The target is the nucleoid-associated protein SAMN02910456_02322 from Eubacteriales, or possibly one domain of it. Its site combines beta strands with neighbouring helices and is rich in charged side chains.

Target sequence: MGKNFRGGYGNMGGMGNMGNLMAQAQKMQKQLEITQQEIKELRIEGTAGGGQVKIILGGDHKIYNMEIAKEVIDPEDPEMLADLITAAYNQASEALEAESTERMNKVTGGVKMPF

The binder is a 126-residue nanobody with this starting sequence: EVQLVESGGGLVQPGGSLRLSCAASGRNFSTYTMAWYRQAPGKGRELVAGITDDGNTKYADSVKGRFTISRDNAKNTLYLQMNSLRPEDTAVYYCAAAEIISTTDDIFRPGYFVYWGQGTLVTVSS

A model of the two together, with the target as the first chain:
């Protein structure tokens, strides 16, 4: 009766599959981090009132510029200006969400994460 | 991180020429909107020329026909060829870049730009 070496080689197929899954997961995680940073660096214009209010929204959700036409500055009607600012911001915010979703989907859209 | 380094500034006589370069490091140069701005002493920063990622250009009226913006995506470099220089062109020239999503051609406002160089001085004087 001879002793065989243990079946360490018999497990290498399973370890190879887990190794490939881990490499794919690490690649996706790195690409997600890169993509998230790129999104934070985006600049997105939102407008309202036919361009009378313009907002520059960053991908980090900060406002980087606001332009207000003199024609919409009315001390007798501050609600109109507030509505235009709100609309310009919301337009930029919606565009940011759409762009963020599109870029994130490109990273995840063909690869299933084992986690 | 994108870093921008300008070069090519100096002292030149009126009517002379200079070529400015902006070397970009980091990722995604080919997707960036880029521009040259300038600031003369005691004045605000103004657009000189801009170029989109697909090569569309815009020039300030004061430099049209004298200055040419160009980009080389293989070298990650932005250029400004300045001909027929005048004393009023004296300023610090800045390179700027960002990925910009906008609905129209109004994409060269300073607030759009994420990355700025330290500037290069151009002096046009006899």
């Amino acid at each position: 009766m001879g002793k065989n070496f243990r079946g360490g080689y018999g497990n290498m197929g399973g370890m190879g599959n887990m190794g490939n899954l881990m490499a794919q997961a690490q690649k996706m995680q790195k690409q997600l981090e890169i993509t998230q940073q790129e999104i934070k660096e985006l600049r997105i214009e939102g407008t309202a009132g036919g361009g009378q209010v313009k907002i520059i929204l960053g991908g980090d959700h900060k406002i980087y510029n606001m332009e207000i036409a003199k024609e919409v500055i009315d001390p007798e009607d501050p609600e109109m200006l507030a509505d235009l600012i709100t609309a310009a911001y919301n337009q930029a915010s919606e565009a940011l969400e759409a762009e963020s979703t599109e870029r994130m989907n490109k990273v995840t859209g063909g690869v299933k994460m084992p986690f | 991180e994108v870093q921008l380094v300008e070069s090519g500034g100096g002292l030149v006589q009126p009517g002379g020429s200079l070529r400015l370069s902006c070397a970009a490091s980091g990722r995604n140069f080919s997707t960036y909107t880029m521009a040259w701005y300038r600031q003369a002493p005691g004045k605000g920063r103004e657009l000189v020329a801009g170029i989109t990622d697909d090569g569309n250009t815009k020039y300030a009226d004061s430099v049209k026909g004298r200055f040419t913006i160009s980009r080389d995506n293989a070298k990650n470099t932005l250029y400004l060829q300045m001909n027929s220089l005048r004393p009023e062109d004296t300023a610090v020239y800045y390179c700027a870049a960002a990925e910009i999503i906008s609905t129209t051609d109004d994409i060269f406002r300073p607030g759009y730009f994420v990355y700025w160089g330290q500037g290069t001085l151009v002096t046009v004087s006899s």

All structures and binding outcomes here come from computed predictions, not measurements. Numbering runs sequentially along each chain and follows no antibody scheme.

At the start, binder CDR3 residues E99 and I101 pair with the target backbone along R43 to E45, while binder N28 in CDR1 hydrogen-bonds to target E38. Each step is made from, and compared with, the best design so far.

Step 1 is T103R+Y112H, in CDR3. Binder T103 grazes target E45, and binder Y112 rests against target I56. Predicted engagement of the target wanes sharply. The variant has no reliable pose, so contacts cannot show which edit is responsible.

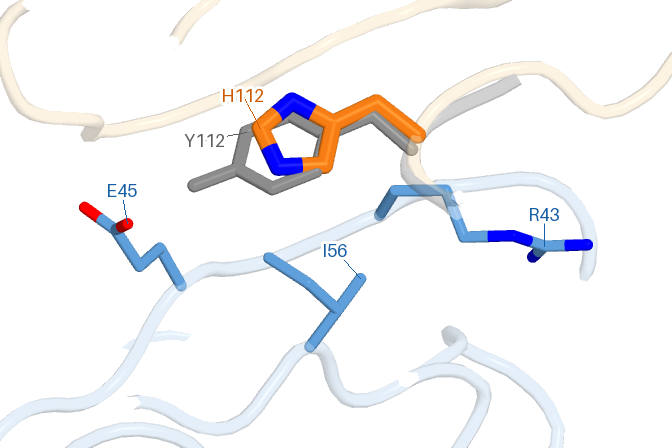
Y112H is shown near target R43, E45 and I56, with the old side chain gray, the new one orange and target residues blue. Dashes in these pictures mark polar contacts in a single prediction; the text goes by what most predictions agree on, which may be fewer bonds.

Step 2 is I100W+S102K, also in CDR3. Binder I100 brushes target R43, while binder S102 lies against target E45 and hydrogen-bonds to it. Under these edits, predicted affinity moves far downward. No dependable complex emerges, perhaps because larger side chains crowd the backbone pairing on either side of binder I101.

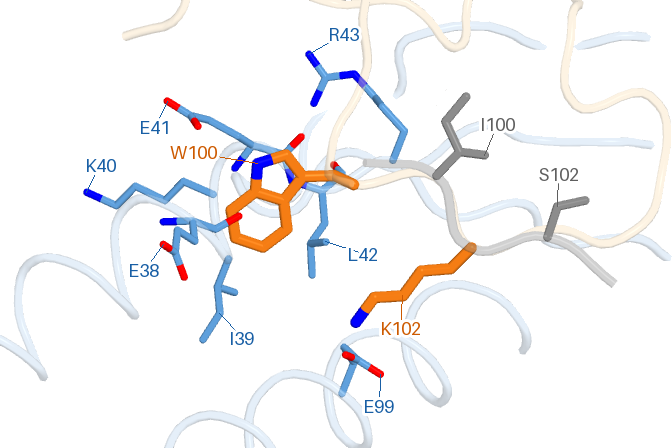
I100W+S102K is laid onto the earlier design's pose, beside target E38, I39, K40, E41, L42, R43 and E99.

Step 3, G111I, adds a side chain where CDR3 scarcely reaches target R43 and Y64. The edit is expected to leave the binder about as able to bind, and it is not kept. I111 packs against Y64, and binder R27 gains a hydrogen bond to target T35. Losses elsewhere may offset this: binder D106 gives up its salt bridge to target K54, and binder R109 its packing against target E67.

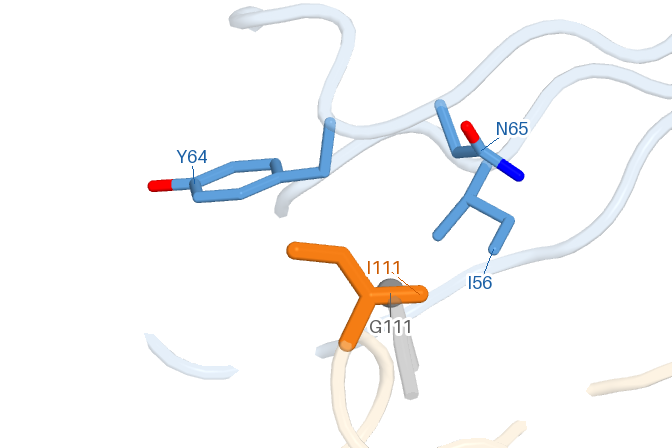
G111I is shown with target I56, Y64 and N65.

Step 4, G111D, replaces the same glycine at the edge of target R43 and Y64. Modelled with the target, the variant is seemingly a stronger binder, and it becomes the best design so far. D111 still only skims those residues. Binder R27 gains a hydrogen bond to target Q31, and binder I101 loses its packing against target L42. The local contacts do not explain the gain, though aspartate may favor a useful loop shape.

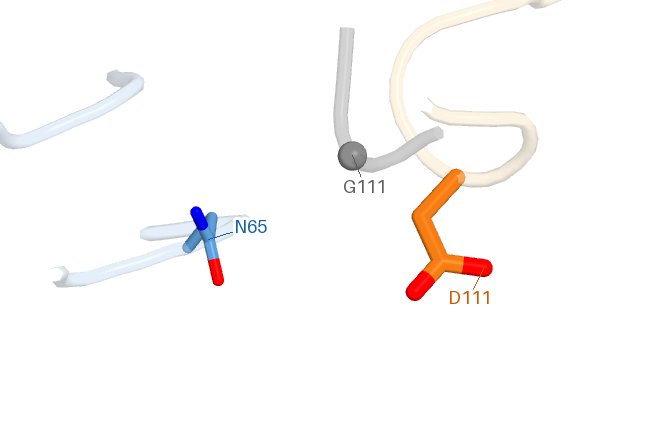
G111D is shown with target N65.

Step 5 is R27V+V114A. In CDR1, R27 hydrogen-bonds to target Q31 and lies against target E38, forming a salt bridge; in CDR3, V114 leans on target E41. Computed engagement falls steeply. The variant cannot be placed with confidence. Valine cannot reproduce arginine's polar contacts and alanine offers less packing surface, so either edit could contribute.

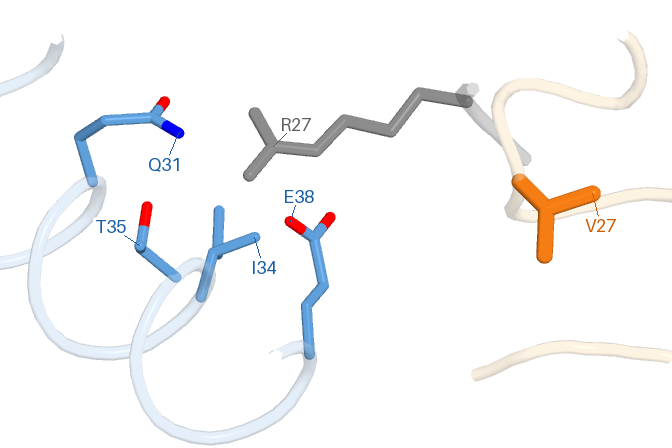
R27V is shown with target Q31, I34, T35 and E38.

Step 6, S102A+V114T, alters the serine that hydrogen-bonds to target E45 and the valine against target E41. Under this pair, predicted affinity hardly moves, and the variant is set aside. A102 keeps the packing against E45 but loses the hydrogen bond. T114 contacts target E41 and R43 and hydrogen-bonds to the E41 backbone. The effects may cancel, or both may be small.

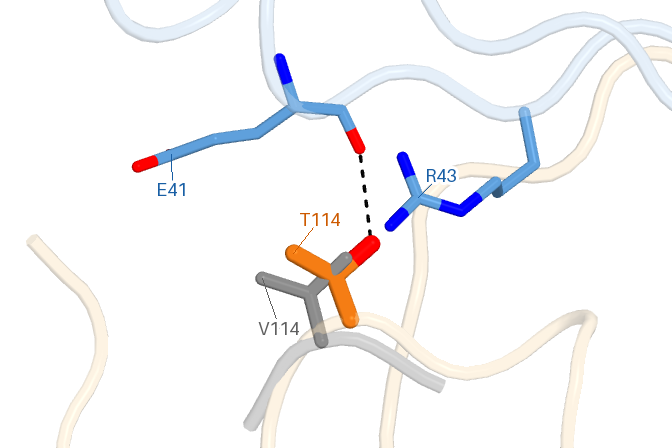
V114T is shown with target E41 and R43.

Step 7, T104S, removes a methyl group from a CDR3 threonine that packs against target E45 and hydrogen-bonds to it. The binder is predicted to remain about as able to bind, so the best design so far stands. S104 keeps the hydrogen bond without the packing, suggesting that the methyl adds little.

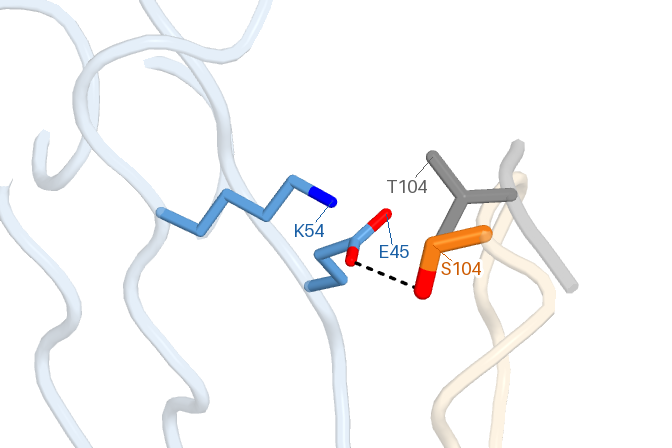
T104S is shown with target E45 and K54.

Step 8, R27Y, replaces the arginine that links target Q31 and E38. In the modelled complex, the variant appears to be a weaker binder. Y27 lies against E38 and hydrogen-bonds to it, but the salt bridge and the Q31 bond are gone. This isolated edit suggests that a long, positive side chain suits this acidic stretch of helix better than a neutral ring.

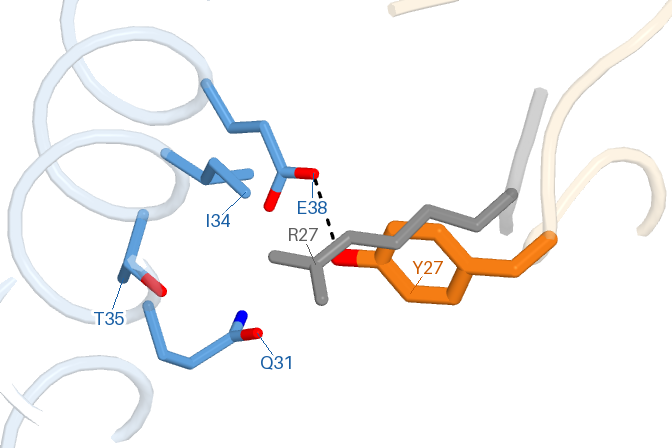
R27Y is shown with target Q31, I34, T35 and E38.

Step 9 is R27L+Y112H. Binder R27 holds target Q31 and E38, while binder Y112 now sits against target I56 and N65 and hydrogen-bonds to the latter. Predicted engagement drops greatly. No trustworthy pose results. Leucine cannot form the salt bridge, and histidine may cover I56 less well, but their effects cannot be separated.

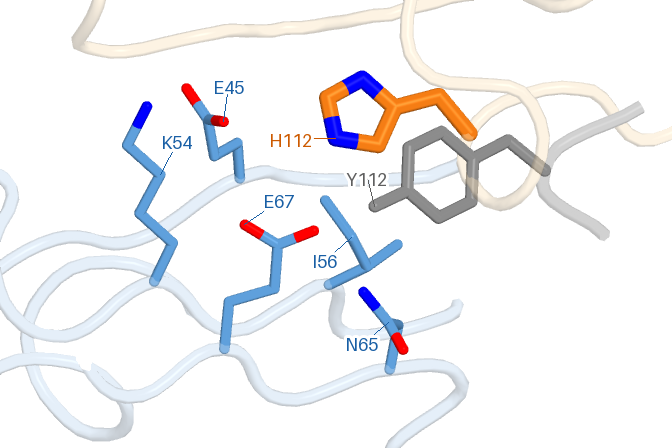
Y112H is shown with target E45, K54, I56, N65 and E67.

Step 10, D106E, lengthens a CDR3 aspartate that makes a salt bridge and a backbone hydrogen bond to target K54, close to the like charge of target E67. Under D106E, computed affinity moves downward. E106 retains the salt bridge and stays near E67, but the backbone bond disappears. With charge unchanged, the extra length probably fits this part of the loop less well.

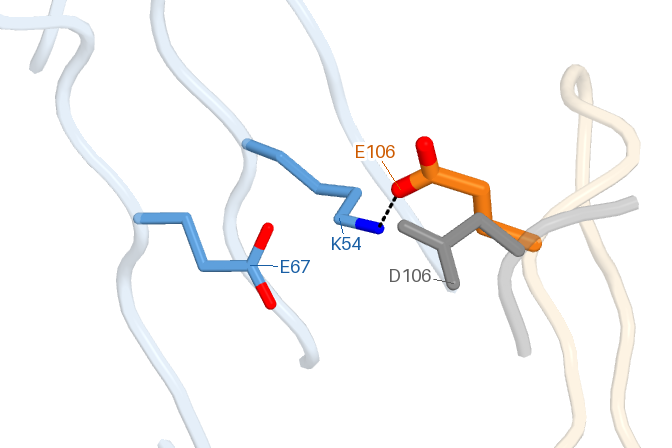
D106E is shown with target K54 and E67.

Step 11, R27H+D106W, changes the binder's salt-bridge partners for target E38 and K54. The pair is expected to leave the binder far less able to bind. H27 packs and hydrogen-bonds at E38 but loses the bond to target Q31, while W106 makes only glancing contact with K54. Losing both salt bridges is a plausible cause.

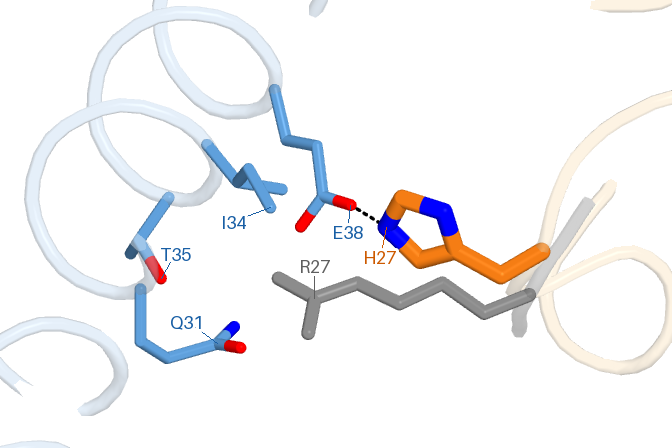
R27H is shown with target Q31, I34, T35 and E38.

Step 12, S102A+T104S, trims binder residues that each lie against target E45 and hydrogen-bond to it. Modelled in complex, this variant seems to bind more strongly, and both edits are carried forward with G111D. A102 retains its packing, while S104 keeps its hydrogen bond and adds a backbone one to E45. Neither edit brought a gain in its earlier setting, so the smaller side chains may act together to settle the loop around E45.

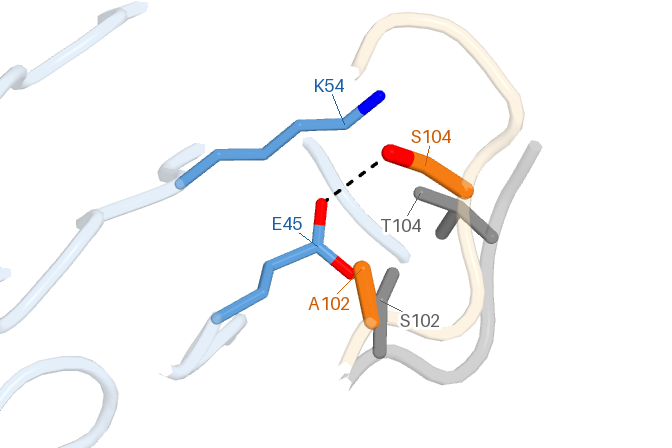
S102A+T104S is shown with target E45 and K54.

Step 13 is I101W+T103R. Binder I101 pairs with the backbone of target R43 and E45 and nestles against target I44 and E99; binder T103 now hydrogen-bonds to E45 through backbone and side chain. Modelled engagement wanes severely. The variant finds no convincing placement. Tryptophan may be too bulky for the strand pairing, and arginine lacks the threonine hydroxyl, but neither edit is tested alone.

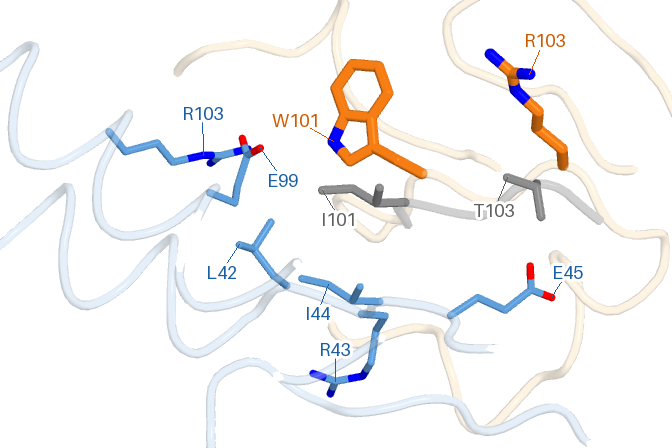
I101W+T103R is laid onto the earlier design's pose, beside target L42, R43, I44, E45, E99 and R103.

Step 14 is R27M+D106R. Binder R27 now hydrogen-bonds to target Q31 and T35, rests on I34 and forms a salt bridge with E38. Binder D106 lies near target E67, no longer paired with K54. Under these edits, predicted affinity moves steeply downward. Neither new residue keeps a stable contact with the target. Reversing the charge near E67 thus yields no salt bridge, while losing the helix contacts is probably costly.

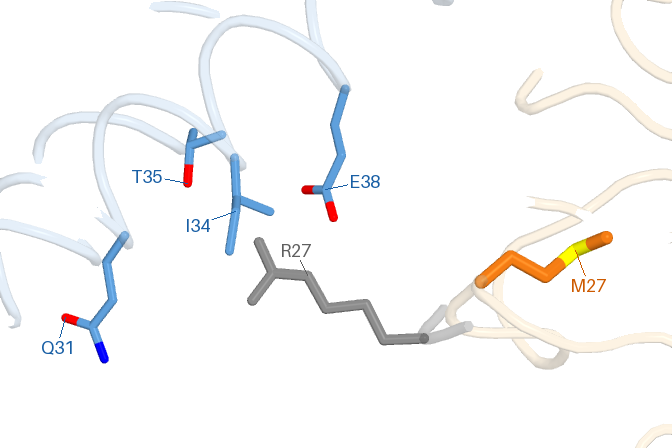
R27M is shown with target Q31, I34, T35 and E38.

Step 15 is D111I+V114L. Binder D111 lightly touches target R43 and Y64, and binder V114 sits against target E41. The edits are predicted to leave the binder much less able to bind. I111 packs against target N65 and L114 against E41, but binder R27 loses its hydrogen bonds to target Q31 and T35, and binder Y115 its packing against E41. The hydrophobic replacements may shift the binder enough to disturb contacts elsewhere.

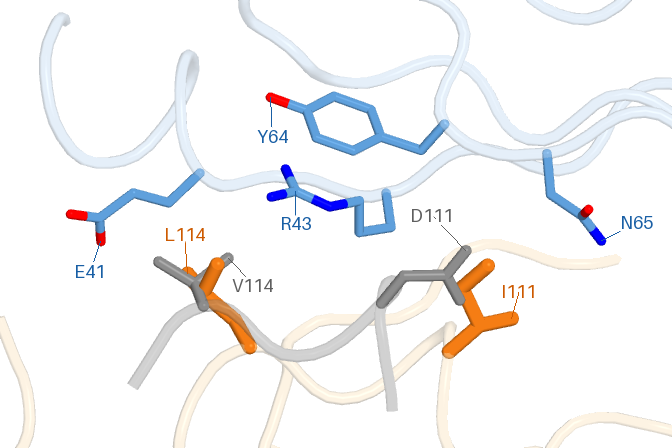
D111I+V114L is shown with target E41, R43, Y64 and N65.

Step 16 is Y112W+Y115K, in CDR3. Binder Y112 contacts target I56 and N65, with a hydrogen bond to N65 and a backbone one to R43; binder Y115 packs and hydrogen-bonds at target E41. The modelled variant is seemingly a stronger binder and becomes the best design so far. W112 gives up the tyrosine's hydrogen bonds but spreads across target R43, I44, E45 and I56, and K115 forms a salt bridge with E41. Broader coverage of the strands, the new charge pair or both may account for the gain.

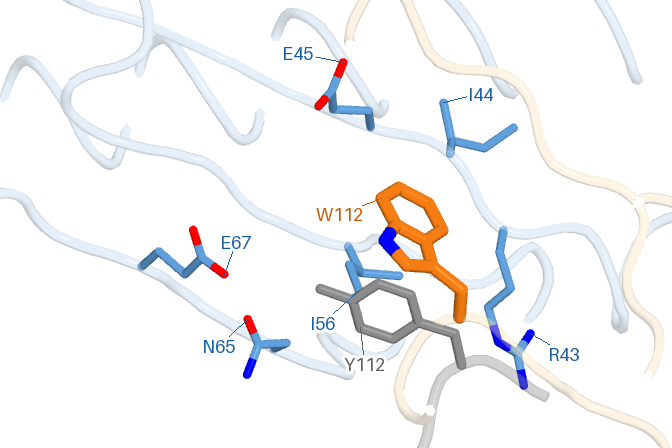
Y112W is shown with target R43, I44, E45, I56, N65 and E67.

Step 17 is I100E+I101Q. Binder I100 just reaches target R43, while binder I101 pairs with the target strand and packs against target I44 and E99. Predicted engagement weakens drastically. There is no reliable pose to inspect. Polar glutamine may suit the surface by I44 poorly, although the added charge at position 100 could also matter.

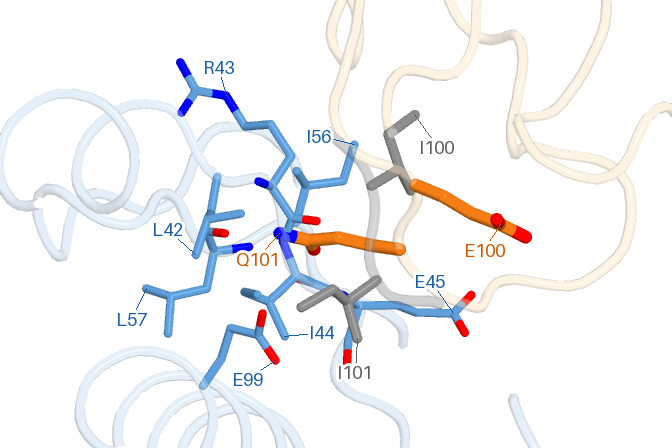
I100E+I101Q is laid onto the earlier design's pose, beside target L42, R43, I44, E45, I56, L57 and E99.

The best design overall comes from step 16 and carries S102A+T104S+G111D+Y112W+Y115K. It is predicted to bind far better than the start, with a confidently modelled interface in which binder D111 also packs against target N65 and hydrogen-bonds to it.

Final sequence: EVQLVESGGGLVQPGGSLRLSCAASGRNFSTYTMAWYRQAPGKGRELVAGITDDGNTKYADSVKGRFTISRDNAKNTLYLQMNSLRPEDTAVYYCAAAEIIATSDDIFRPDWFVKWGQGTLVTVSS

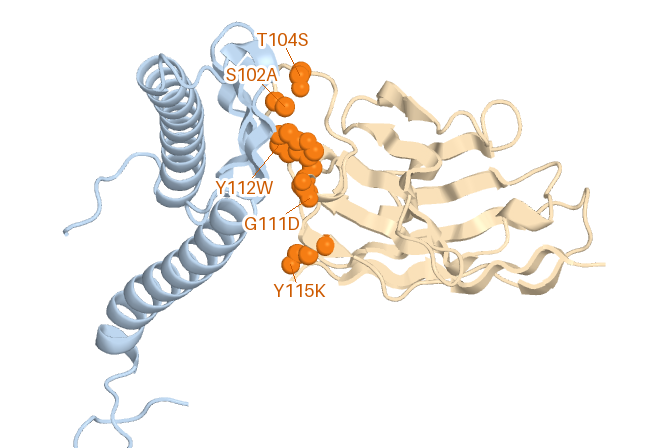
The whole final complex is shown with the target pale blue, the binder pale orange and side chains that differ from the start as orange spheres.

For this target, the predictions favor a CDR3 that pairs its backbone with the strand from R43 to E45, with binder I101 against target I44 and binder E99 forming a salt bridge to target R103. Around target E45 they favor small binder residues: alanine at 102 and hydroxyl-bearing side chains at 103 and 104. A broad aromatic at binder 112 and lysine at 115 are favored as a pair, and aspartate is the best residue tried at both 106 and 111. Positive side chains meet the target's glutamates, with binder R27 at E38, K115 at E41 and R109 at E67; the evidence is firmest for R27.

The predictions disfavor replacing binder R27 or lengthening D106. They also caution against bulky replacements across binder positions 100 to 103, polar ones at 100 and 101, and histidine at 112, although these warnings rest on paired edits.